Mutations in an antibody Fv directed at a non-cytoplasmic protein

A glutamate in a loop between two strands was the most distinctive residue of the site, lying against several heavy-chain side chains of the starting antibody Fv. The target was annotated as a non-cytoplasmic protein, and its sequence may represent a single domain.

Target sequence: MNYRDFITDCISGGYNVHISVTEKRVHIISEMTSASYPKKEINLDELQAYVYYMNNFGSQITTEGL

Starting Fv: VH: QVQLEQSGAEVKKPGSSVKVSCKASGPSFTNYFISWVRQAPGQGLEWMGRINLNNGRTNYAQKFQGRVTFTADKSTATSYMELRSLKSEDTAVYYCARRRVYSDSNAMDVWGLGTTVTVSS VL: DIVMTQSPLSLPVIPGEPASISCRSSQSLPNSDVITPVDWYLQKPGQSPQLLIYLVDTRYSGVPDRFSGSGSGTDFTLTISRVEAEDVGVYYCLQGGEGGTYTFGGGTKLEIK

Predicted starting complex, target first:
Amino acid sequence: MNYRDFITDCISGGYNVHISVTEKRVHIISEMTSASYPKKEINLDELQAYVYYMNNFGSQITTEGL
Amino acid sequence: QVQLEQSGAEVKKPGSSVKVSCKASGPSFTNYFISWVRQAPGQGLEWMGRINLNNGRTNYAQKFQGRVTFTADKSTATSYMELRSLKSEDTAVYYCARRRVYSDSNAMDVWGLGTTVTVSS
Amino acid sequence: DIVMTQSPLSLPVIPGEPASISCRSSQSLPNSDVITPVDWYLQKPGQSPQLLIYLVDTRYSGVPDRFSGSGSGTDFTLTISRVEAEDVGVYYCLQGGEGGTYTFGGGTKLEIK
């Protein structure tokens, strides 16, 4: 599952999402479940744009290191 | 500074129910998740489920589905775990643990001291 | 619900020596590069569990840097670079599955020889 679909599934389930970007990984965290992606597989600019979009649509996605 | 205060030890007969409380002390907001974890004597940790104190949503481990109910009082940050149809194998220490929503993942960073429930046959 | 298989069950160590504890998840993953994070907890004798590592490899506040975590695919490892006497207890891994449920590993008892 790509990271956007994962985020959307968590939010549709009513869970808050936290995104933690480290040196080597992007962790997408929810109380339901979490997924961790190699940083090199994620376009961080696209991720940031997606977070901004979803938050403007009323989602509550928090980030660290993005 | 945050502590989880659990209700006192319980001795129960088979077939009855038990309800354990877990109250967060100190300043708190509704953005908590409370997990319940039990440990039978000499055994490992067993995750039972959790409740979102914000909206009351629950997730139960399959083993406990239909036998356990979590509730919460949002205004006092207190969670309750009720386990029904008790059997001797339900004898255990029952822990509550808190997860903060904003910065941590699924990690349980604050734990109660546990509530001993004894089911005598 | 997933199954977490933890090994070894018992781990006697000499103080100052390294120790390694592993967990394997029953979760089927289509891509070994995308993982579900694992947490590690320590329960010292007579105490409640305490958090050591979360998000596979992130140390919780106040945890000494001799503790480290790693993972790939369904395999996860907790490493203690130099065991100290205060490290005794039972170590548990924890992973979340689809549907928002979580499963502990069976535990590894770390003992001083």

All structures and effects on binding were computed by a predictive model, and none was measured. Numbering is sequential along each chain. Binder residues are labelled HC (heavy chain) or LC (light chain), and unlabelled residues belong to the target.

At the start, HC F33 and HC R50 packed on that glutamate, E31, while CDR-H3 hydrogen-bonded to H18 and S34. CDR-L1 lay along the strand from S34 to P38, and CDR-L2 covered H27 and I29. Each round mutated the running best, initially this design.

Round 1 introduced LC L29F, V34I and I35T in CDR-L1, and computed binding went down. LC V34 had packed on Y37, and LC I35 on R25 and S36 while pairing backbones with S36. LC L29 had no steady contact. The variant could not be placed with confidence, so its contacts were unknown.

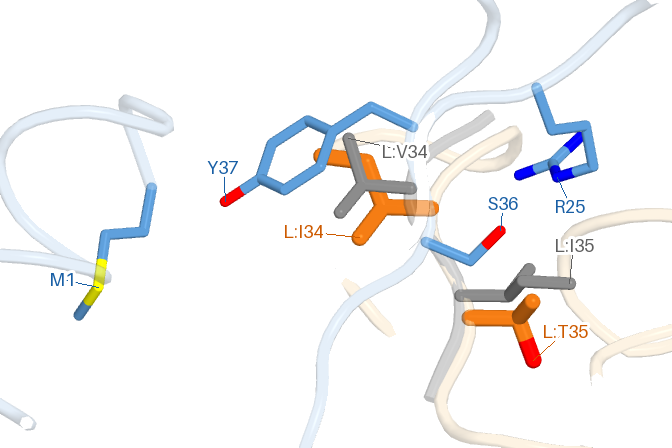
LC I35T and V34I with target M1, R25, S36 and Y37, old side chains in gray, new ones in orange and target residues in blue. In every panel, a dashed line is a polar contact in that particular model; the description keeps to bonds found in a majority of the models.

Round 2 combined LC D33N, V34I and I35T, giving a variant predicted to bind more weakly. LC D33 had hydrogen-bonded through its backbone to R25 and packed on P38, close to the like-charged E41. Asparagine removes that charge, but no reliable pose emerged to show any benefit.

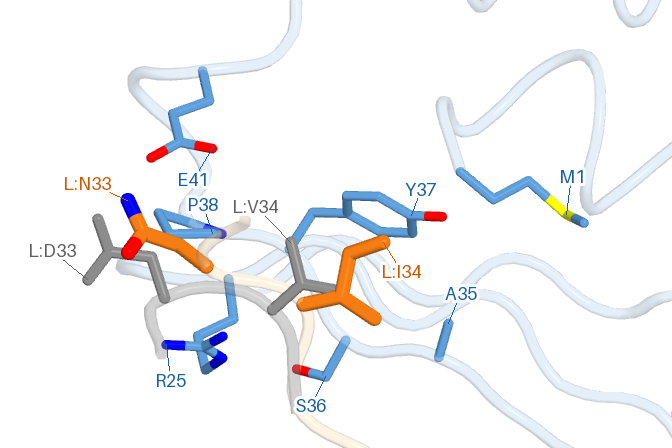
LC V34I and D33N, overlaid on the earlier pose, with target R25, Y37, P38 and E41.

With HC R57G and R99Q and LC G96T and T101V in round 3, the modelled interface deteriorated. HC R57, in CDR-H2, had packed on Y15 and hydrogen-bonded to the G13 backbone, interactions a glycine is poorly equipped to keep. The other positions, in CDR-H3 and CDR-L3, had little or no contact. The variant's placement was uncertain.

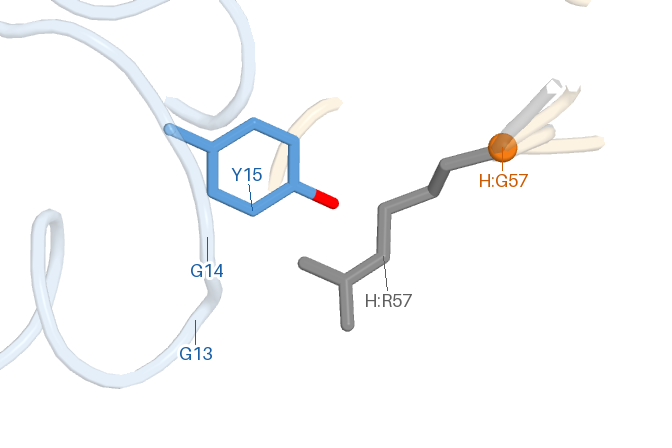
HC R57G, overlaid on the earlier pose, with target G13, G14 and Y15.

Round 4 tested LC V34I, I35T and E98Q, and the variant was less likely to bind, by the model. LC E98, in CDR-L3, had no steady target partner, and again no dependable pose was found. The starting design remained the running best.

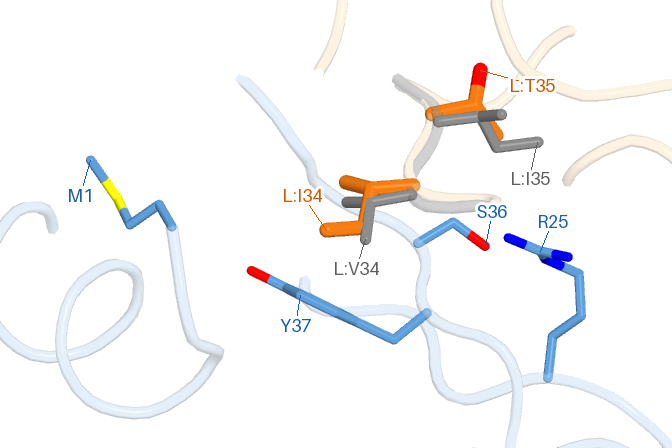
LC I35T and V34I with target M1, R25, S36 and Y37.

Round 5 introduced LC V34I, I35T and V56I, and computed binding went up. The larger LC I34 reached M1 and A35 as well as Y37. LC T35 gave up the isoleucine's packing but kept the backbone bond to S36. In CDR-L2, LC I56 packed on R25, where valine had made no steady contact. Elsewhere, HC R57 gained a salt bridge to E31. Since the same CDR-L1 pair had fared poorly with other partners, LC I56 plausibly compensated for the packing lost at R25. All three mutations were carried forward.

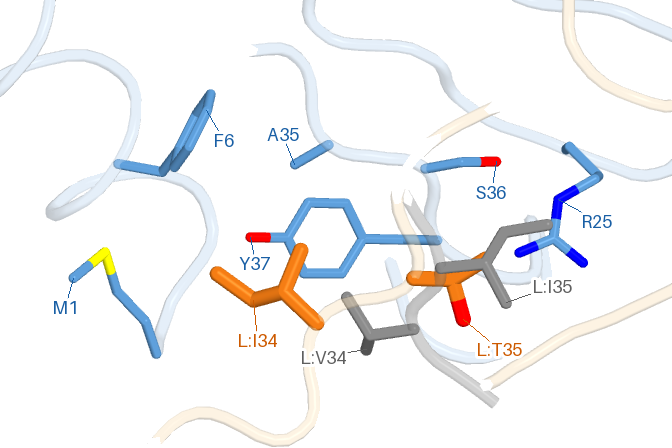
LC I35T and V34I with target M1, R25, A35, S36 and Y37.

In round 6, HC N31S with LC P37L and E98H made the modelled interface deteriorate sharply. LC P37 had packed on S34, A35 and S36, and LC E98 now on T33, whereas HC N31 in CDR-H1 only grazed N16. Replacing proline may have loosened CDR-L1 against the strand, though there was no trustworthy pose to confirm it.

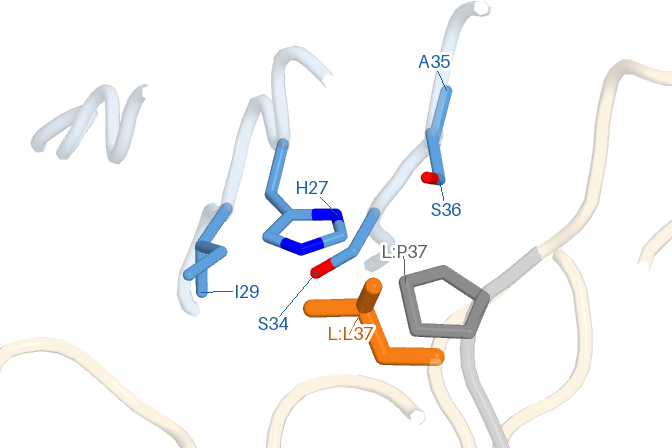
LC P37L with target H27, I29, S34, A35 and S36.

Round 7 applied HC R57I and S103T and LC T35I and E98Q, and binding was predicted to be much weaker. Isoleucine could not sustain the HC R57 salt bridge to E31, a plausible cause. HC S103 had only brushed H18, LC T35 had paired with S36, and LC E98 had packed on T33. The new contacts were unresolved.

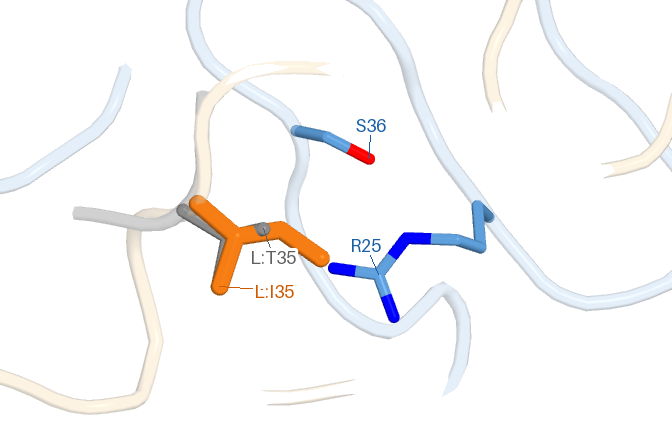
LC T35I with target R25 and S36.

Round 8 applied HC R100P and LC L29F, D33N and T58E, and binding was predicted to be much tighter. LC D33 had by then lost steady contact, but LC N33 packed on P38 and hydrogen-bonded to E41, a suitable role for a neutral amide beside a carboxylate. LC F29 packed on A35 and LC E58, in CDR-L2, on T22, both firmer contacts than before. HC P100 had no steady partner, although it may have stiffened CDR-H3, where HC D104 gained a backbone hydrogen bond to H18 and came against E64. LC L29F and D33N had each appeared in an unfavorable round, so context evidently mattered. All four mutations entered the running best.

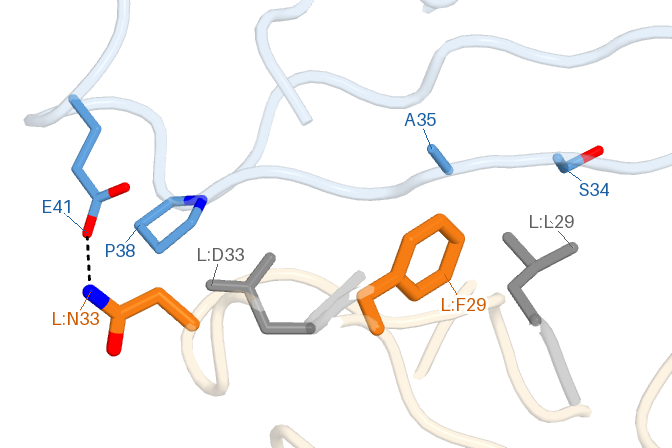
LC D33N and L29F, with the old binder overlaid on the new pose, beside target S34, A35, P38 and E41.

Computed binding for round 9, comprising LC N31K, D57R, G99P and G100I, went down steeply. LC G100 had paired its backbone with M32, and LC G99 lay beside it in CDR-L3. Proline and isoleucine restrict backbone shapes that glycine allows and may have disrupted this pairing. LC N31 had grazed E41, and LC D57 had grazed K24 and R25. No convincing pose was obtained.

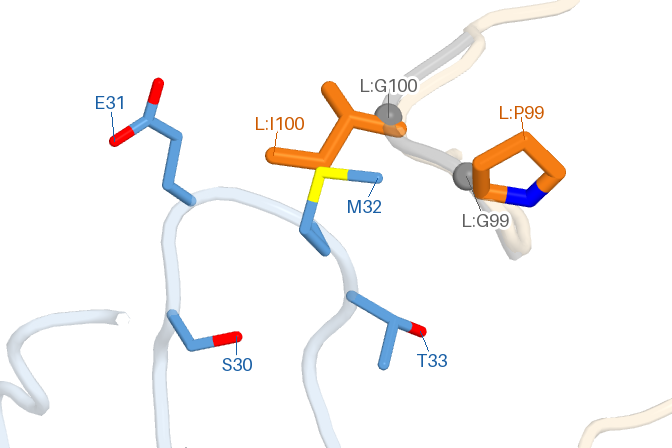
LC G100I and G99P, overlaid on the earlier pose, with target S30, E31, M32 and T33.

Round 10 comprised HC L53A and S105L and LC T36M and E98Q, and the modelled interface improved. Neither HC position touched the target steadily, before or after. LC M36 lost the threonine's packing and hydrogen bond at S34, and LC Q98 stayed at the fringe of M32 and T33. These contacts did not explain the gain. The four mutations were retained.

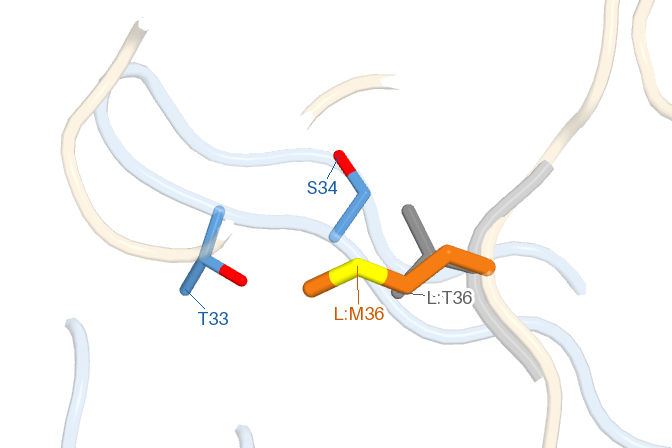
LC T36M with target T33 and S34.

After HC N59D and S103R and LC P37I and L55M in round 11, the variant was far less likely to bind, by the model. HC D59, in CDR-H2, lost most of the asparagine's contact with M32, and LC I37 kept S34 but lost S36. LC M55 still covered H27, and HC R103 remained peripheral. HC Y102 also exchanged its N16 backbone bond and H18 packing for a hydrogen bond to E31, suggesting losses spread over both chains.

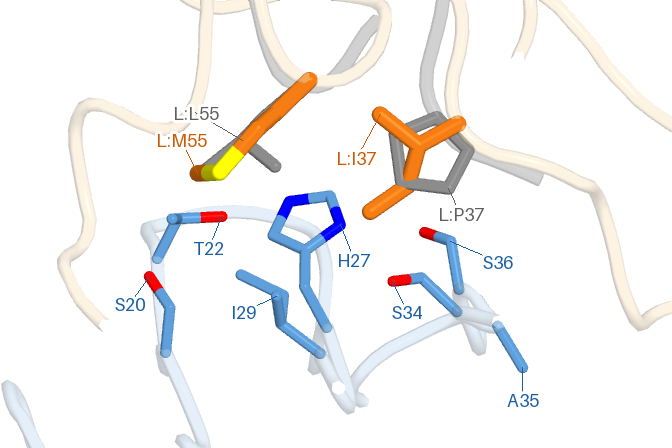
LC P37I and L55M with target H27, I29, S34 and S36.

Round 12 brought HC N55D and Y102H and LC F29E and M36D, and computed binding fell greatly. HC Y102 had hydrogen-bonded to the N16 backbone and packed on N16, H18 and S30, a span the shorter histidine might not cover. HC N55D placed a negative charge near E31, while the two LC positions had little or no contact by this stage. Without a settled pose, these explanations remained tentative.

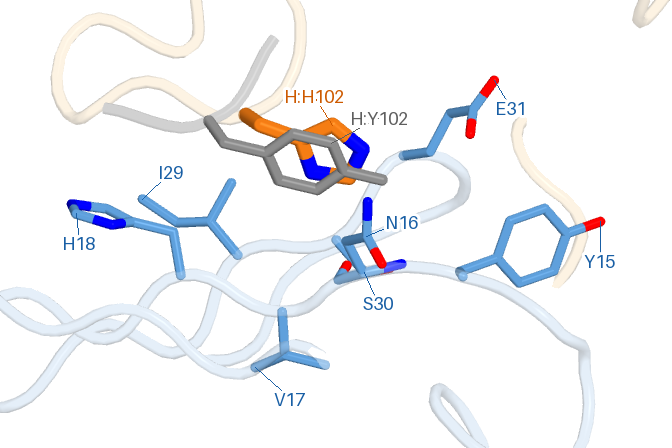
HC Y102H with target N16, H18, S30 and E31.

HC N55G, R57S and D104R, in round 13, gave a variant predicted to bind far more weakly. HC R104 replaced the like-charge pairing with E64 by a salt bridge and packed on S20, but lost the backbone bond to H18. Meanwhile, HC S57 lost the salt bridge to E31, HC G55 lost a marginal contact there, and HC R50 no longer bonded to the E31 backbone. The new charge pair apparently could not offset these losses.

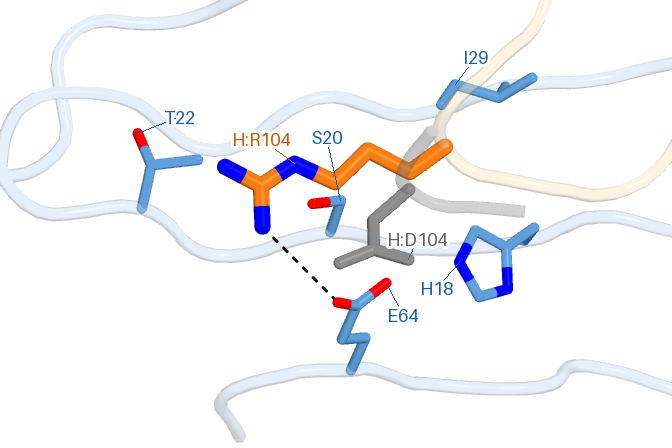
HC D104R with target H18, S20 and E64.

Round 14 substituted HC F33W, R57D and D104Y and LC L55F, and the modelled interface deteriorated severely. HC R57D turned the salt-bridge partner of E31 into a like charge. The other mutations put larger aromatic side chains against E31, E64 and H27, respectively. Repulsion and crowding were both possible, but the model found no firm placement.

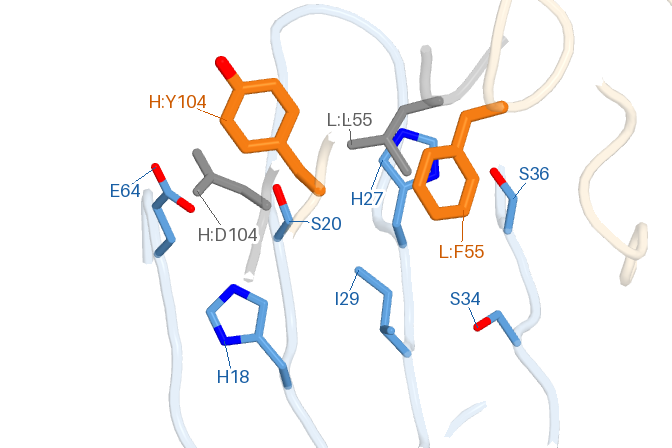
HC D104Y and LC L55F with target H18, H27, I29 and E64.

For HC F33L, N52L and D104E in round 15, computed binding went down markedly. HC F33 had packed on E31 and HC N52 had hydrogen-bonded to it, whereas both leucines merely skimmed it. HC E104 kept the like charge near E64 and lost the H18 backbone bond, and HC Y102 lost its hold on N16, H18 and S30. Added backbone bonds from HC R57 to G14 and HC R99 to E31 seemingly did not compensate.

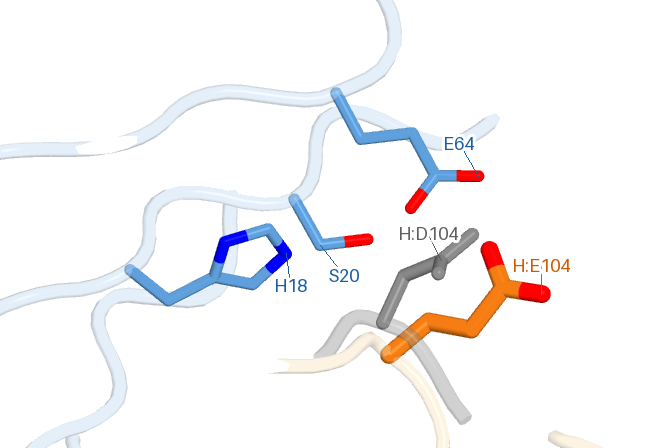
HC D104E with target H18, S20 and E64.

Round 16 used HC R57K and LC T35S, P37R and E58Y, leaving the variant much less likely to bind, by the model. Lysine kept the charge that had paired with E31, and serine could in principle keep the backbone bond to S36. The more drastic changes replaced proline against S34 and S36, and glutamate against T22. An undetermined pose prevented assigning the loss.

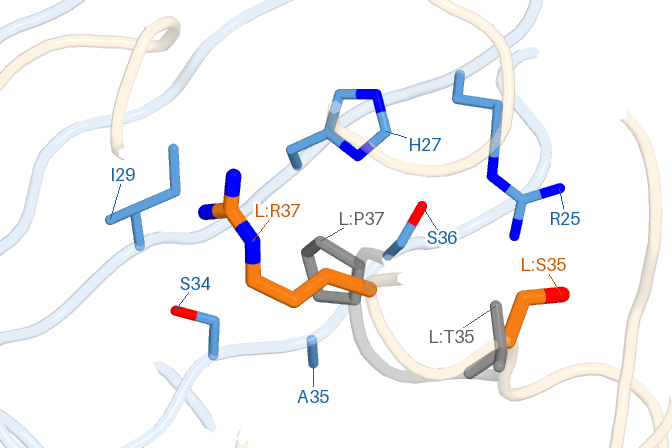
LC P37R and T35S, overlaid on the earlier pose, with target R25, H27, S34 and S36.

In round 17, HC F33K and Y102F with LC P37D were predicted to weaken binding greatly. HC F102, lacking the hydroxyl, lost the N16 backbone bond and packed only on V17 and H18. HC K33 bonded to the E31 backbone, while HC R50 switched to M32. LC D37 made new hydrogen bonds to H27, S34, A35 and S36. The cost of burying charges and losing proline's rigidity may have outweighed those bonds.

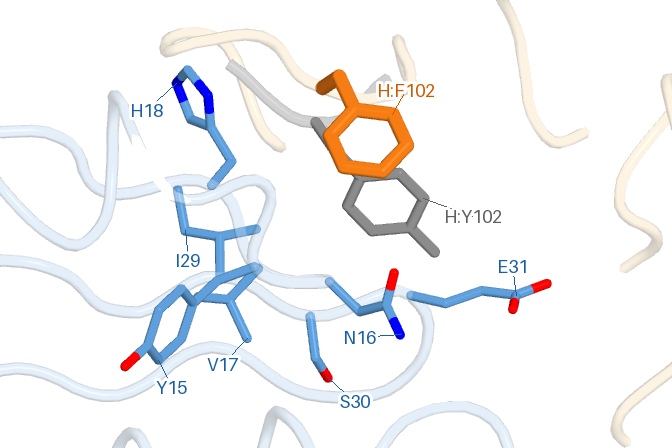
HC Y102F with target N16, V17, H18 and S30.

Round 18 made HC R99K and A107G and LC F29L and M36N, and the modelled interface deteriorated badly. Only LC M36 had touched the target, lightly, at T33 and S34, and the variant had no credible pose. Contacts did not account for the result, although these residues may have supported the shapes of CDR-H3 and CDR-L1.

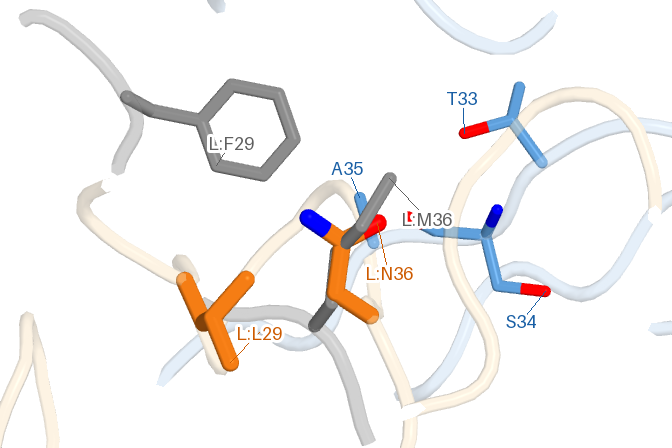
LC M36N and F29L, overlaid on the earlier pose, with target T33, S34 and A35.

The best design overall came from round 10. It carried HC L53A, R100P and S105L and LC L29F, D33N, V34I, I35T, T36M, V56I, T58E and E98Q. Its interface was modelled with confidence, and it was predicted to bind far more tightly than the starting Fv.

Final Fv: VH: QVQLEQSGAEVKKPGSSVKVSCKASGPSFTNYFISWVRQAPGQGLEWMGRINANNGRTNYAQKFQGRVTFTADKSTATSYMELRSLKSEDTAVYYCARRPVYSDLNAMDVWGLGTTVTVSS VL: DIVMTQSPLSLPVIPGEPASISCRSSQSFPNSNITMPVDWYLQKPGQSPQLLIYLIDERYSGVPDRFSGSGSGTDFTLTISRVEAEDVGVYYCLQGGQGGTYTFGGGTKLEIK

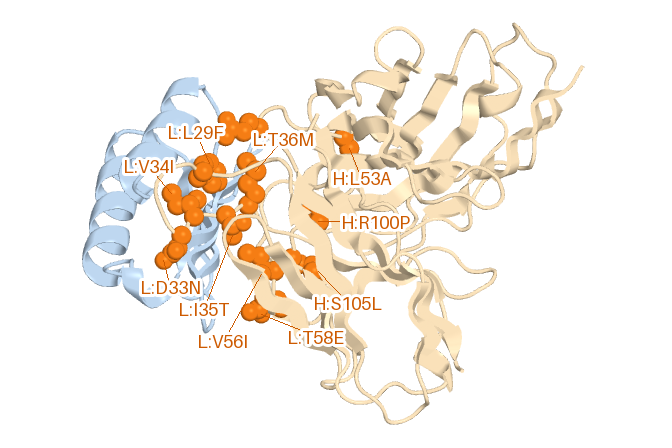
The whole final complex, with the target in pale blue, the binder in pale orange and side chains that differ from the start as orange spheres.

Because mutations always came in groups, preferences at single positions were inferred. The predictions favored surrounding E31 with an aromatic ring at HC 33, an amide at HC 52 and arginines at HC 50 and 57. Nearby, they favored HC N59 against M32 and a glycine at LC 100 pairing with its backbone. In CDR-H3, they favored tyrosine at HC 102 for N16, H18 and S30, HC N106 on I29, and HC D104 bonded through its backbone to H18 despite the neighboring E64.

On the light chain, the predictions favored compact proline at LC 37 against S34 and S36, backbone pairing from LC T35, and a neutral amide at LC 33 beside E41. Aliphatic side chains at LC 34, 55 and 56 suited Y37, H27 and R25, respectively, and LC E58 covered T22. Changes to avoid, by the model, were replacing HC R57, Y102, D104 or LC P37, adding acidic residues near E31, constraining the CDR-L3 glycines, and trading established contacts for new polar bonds.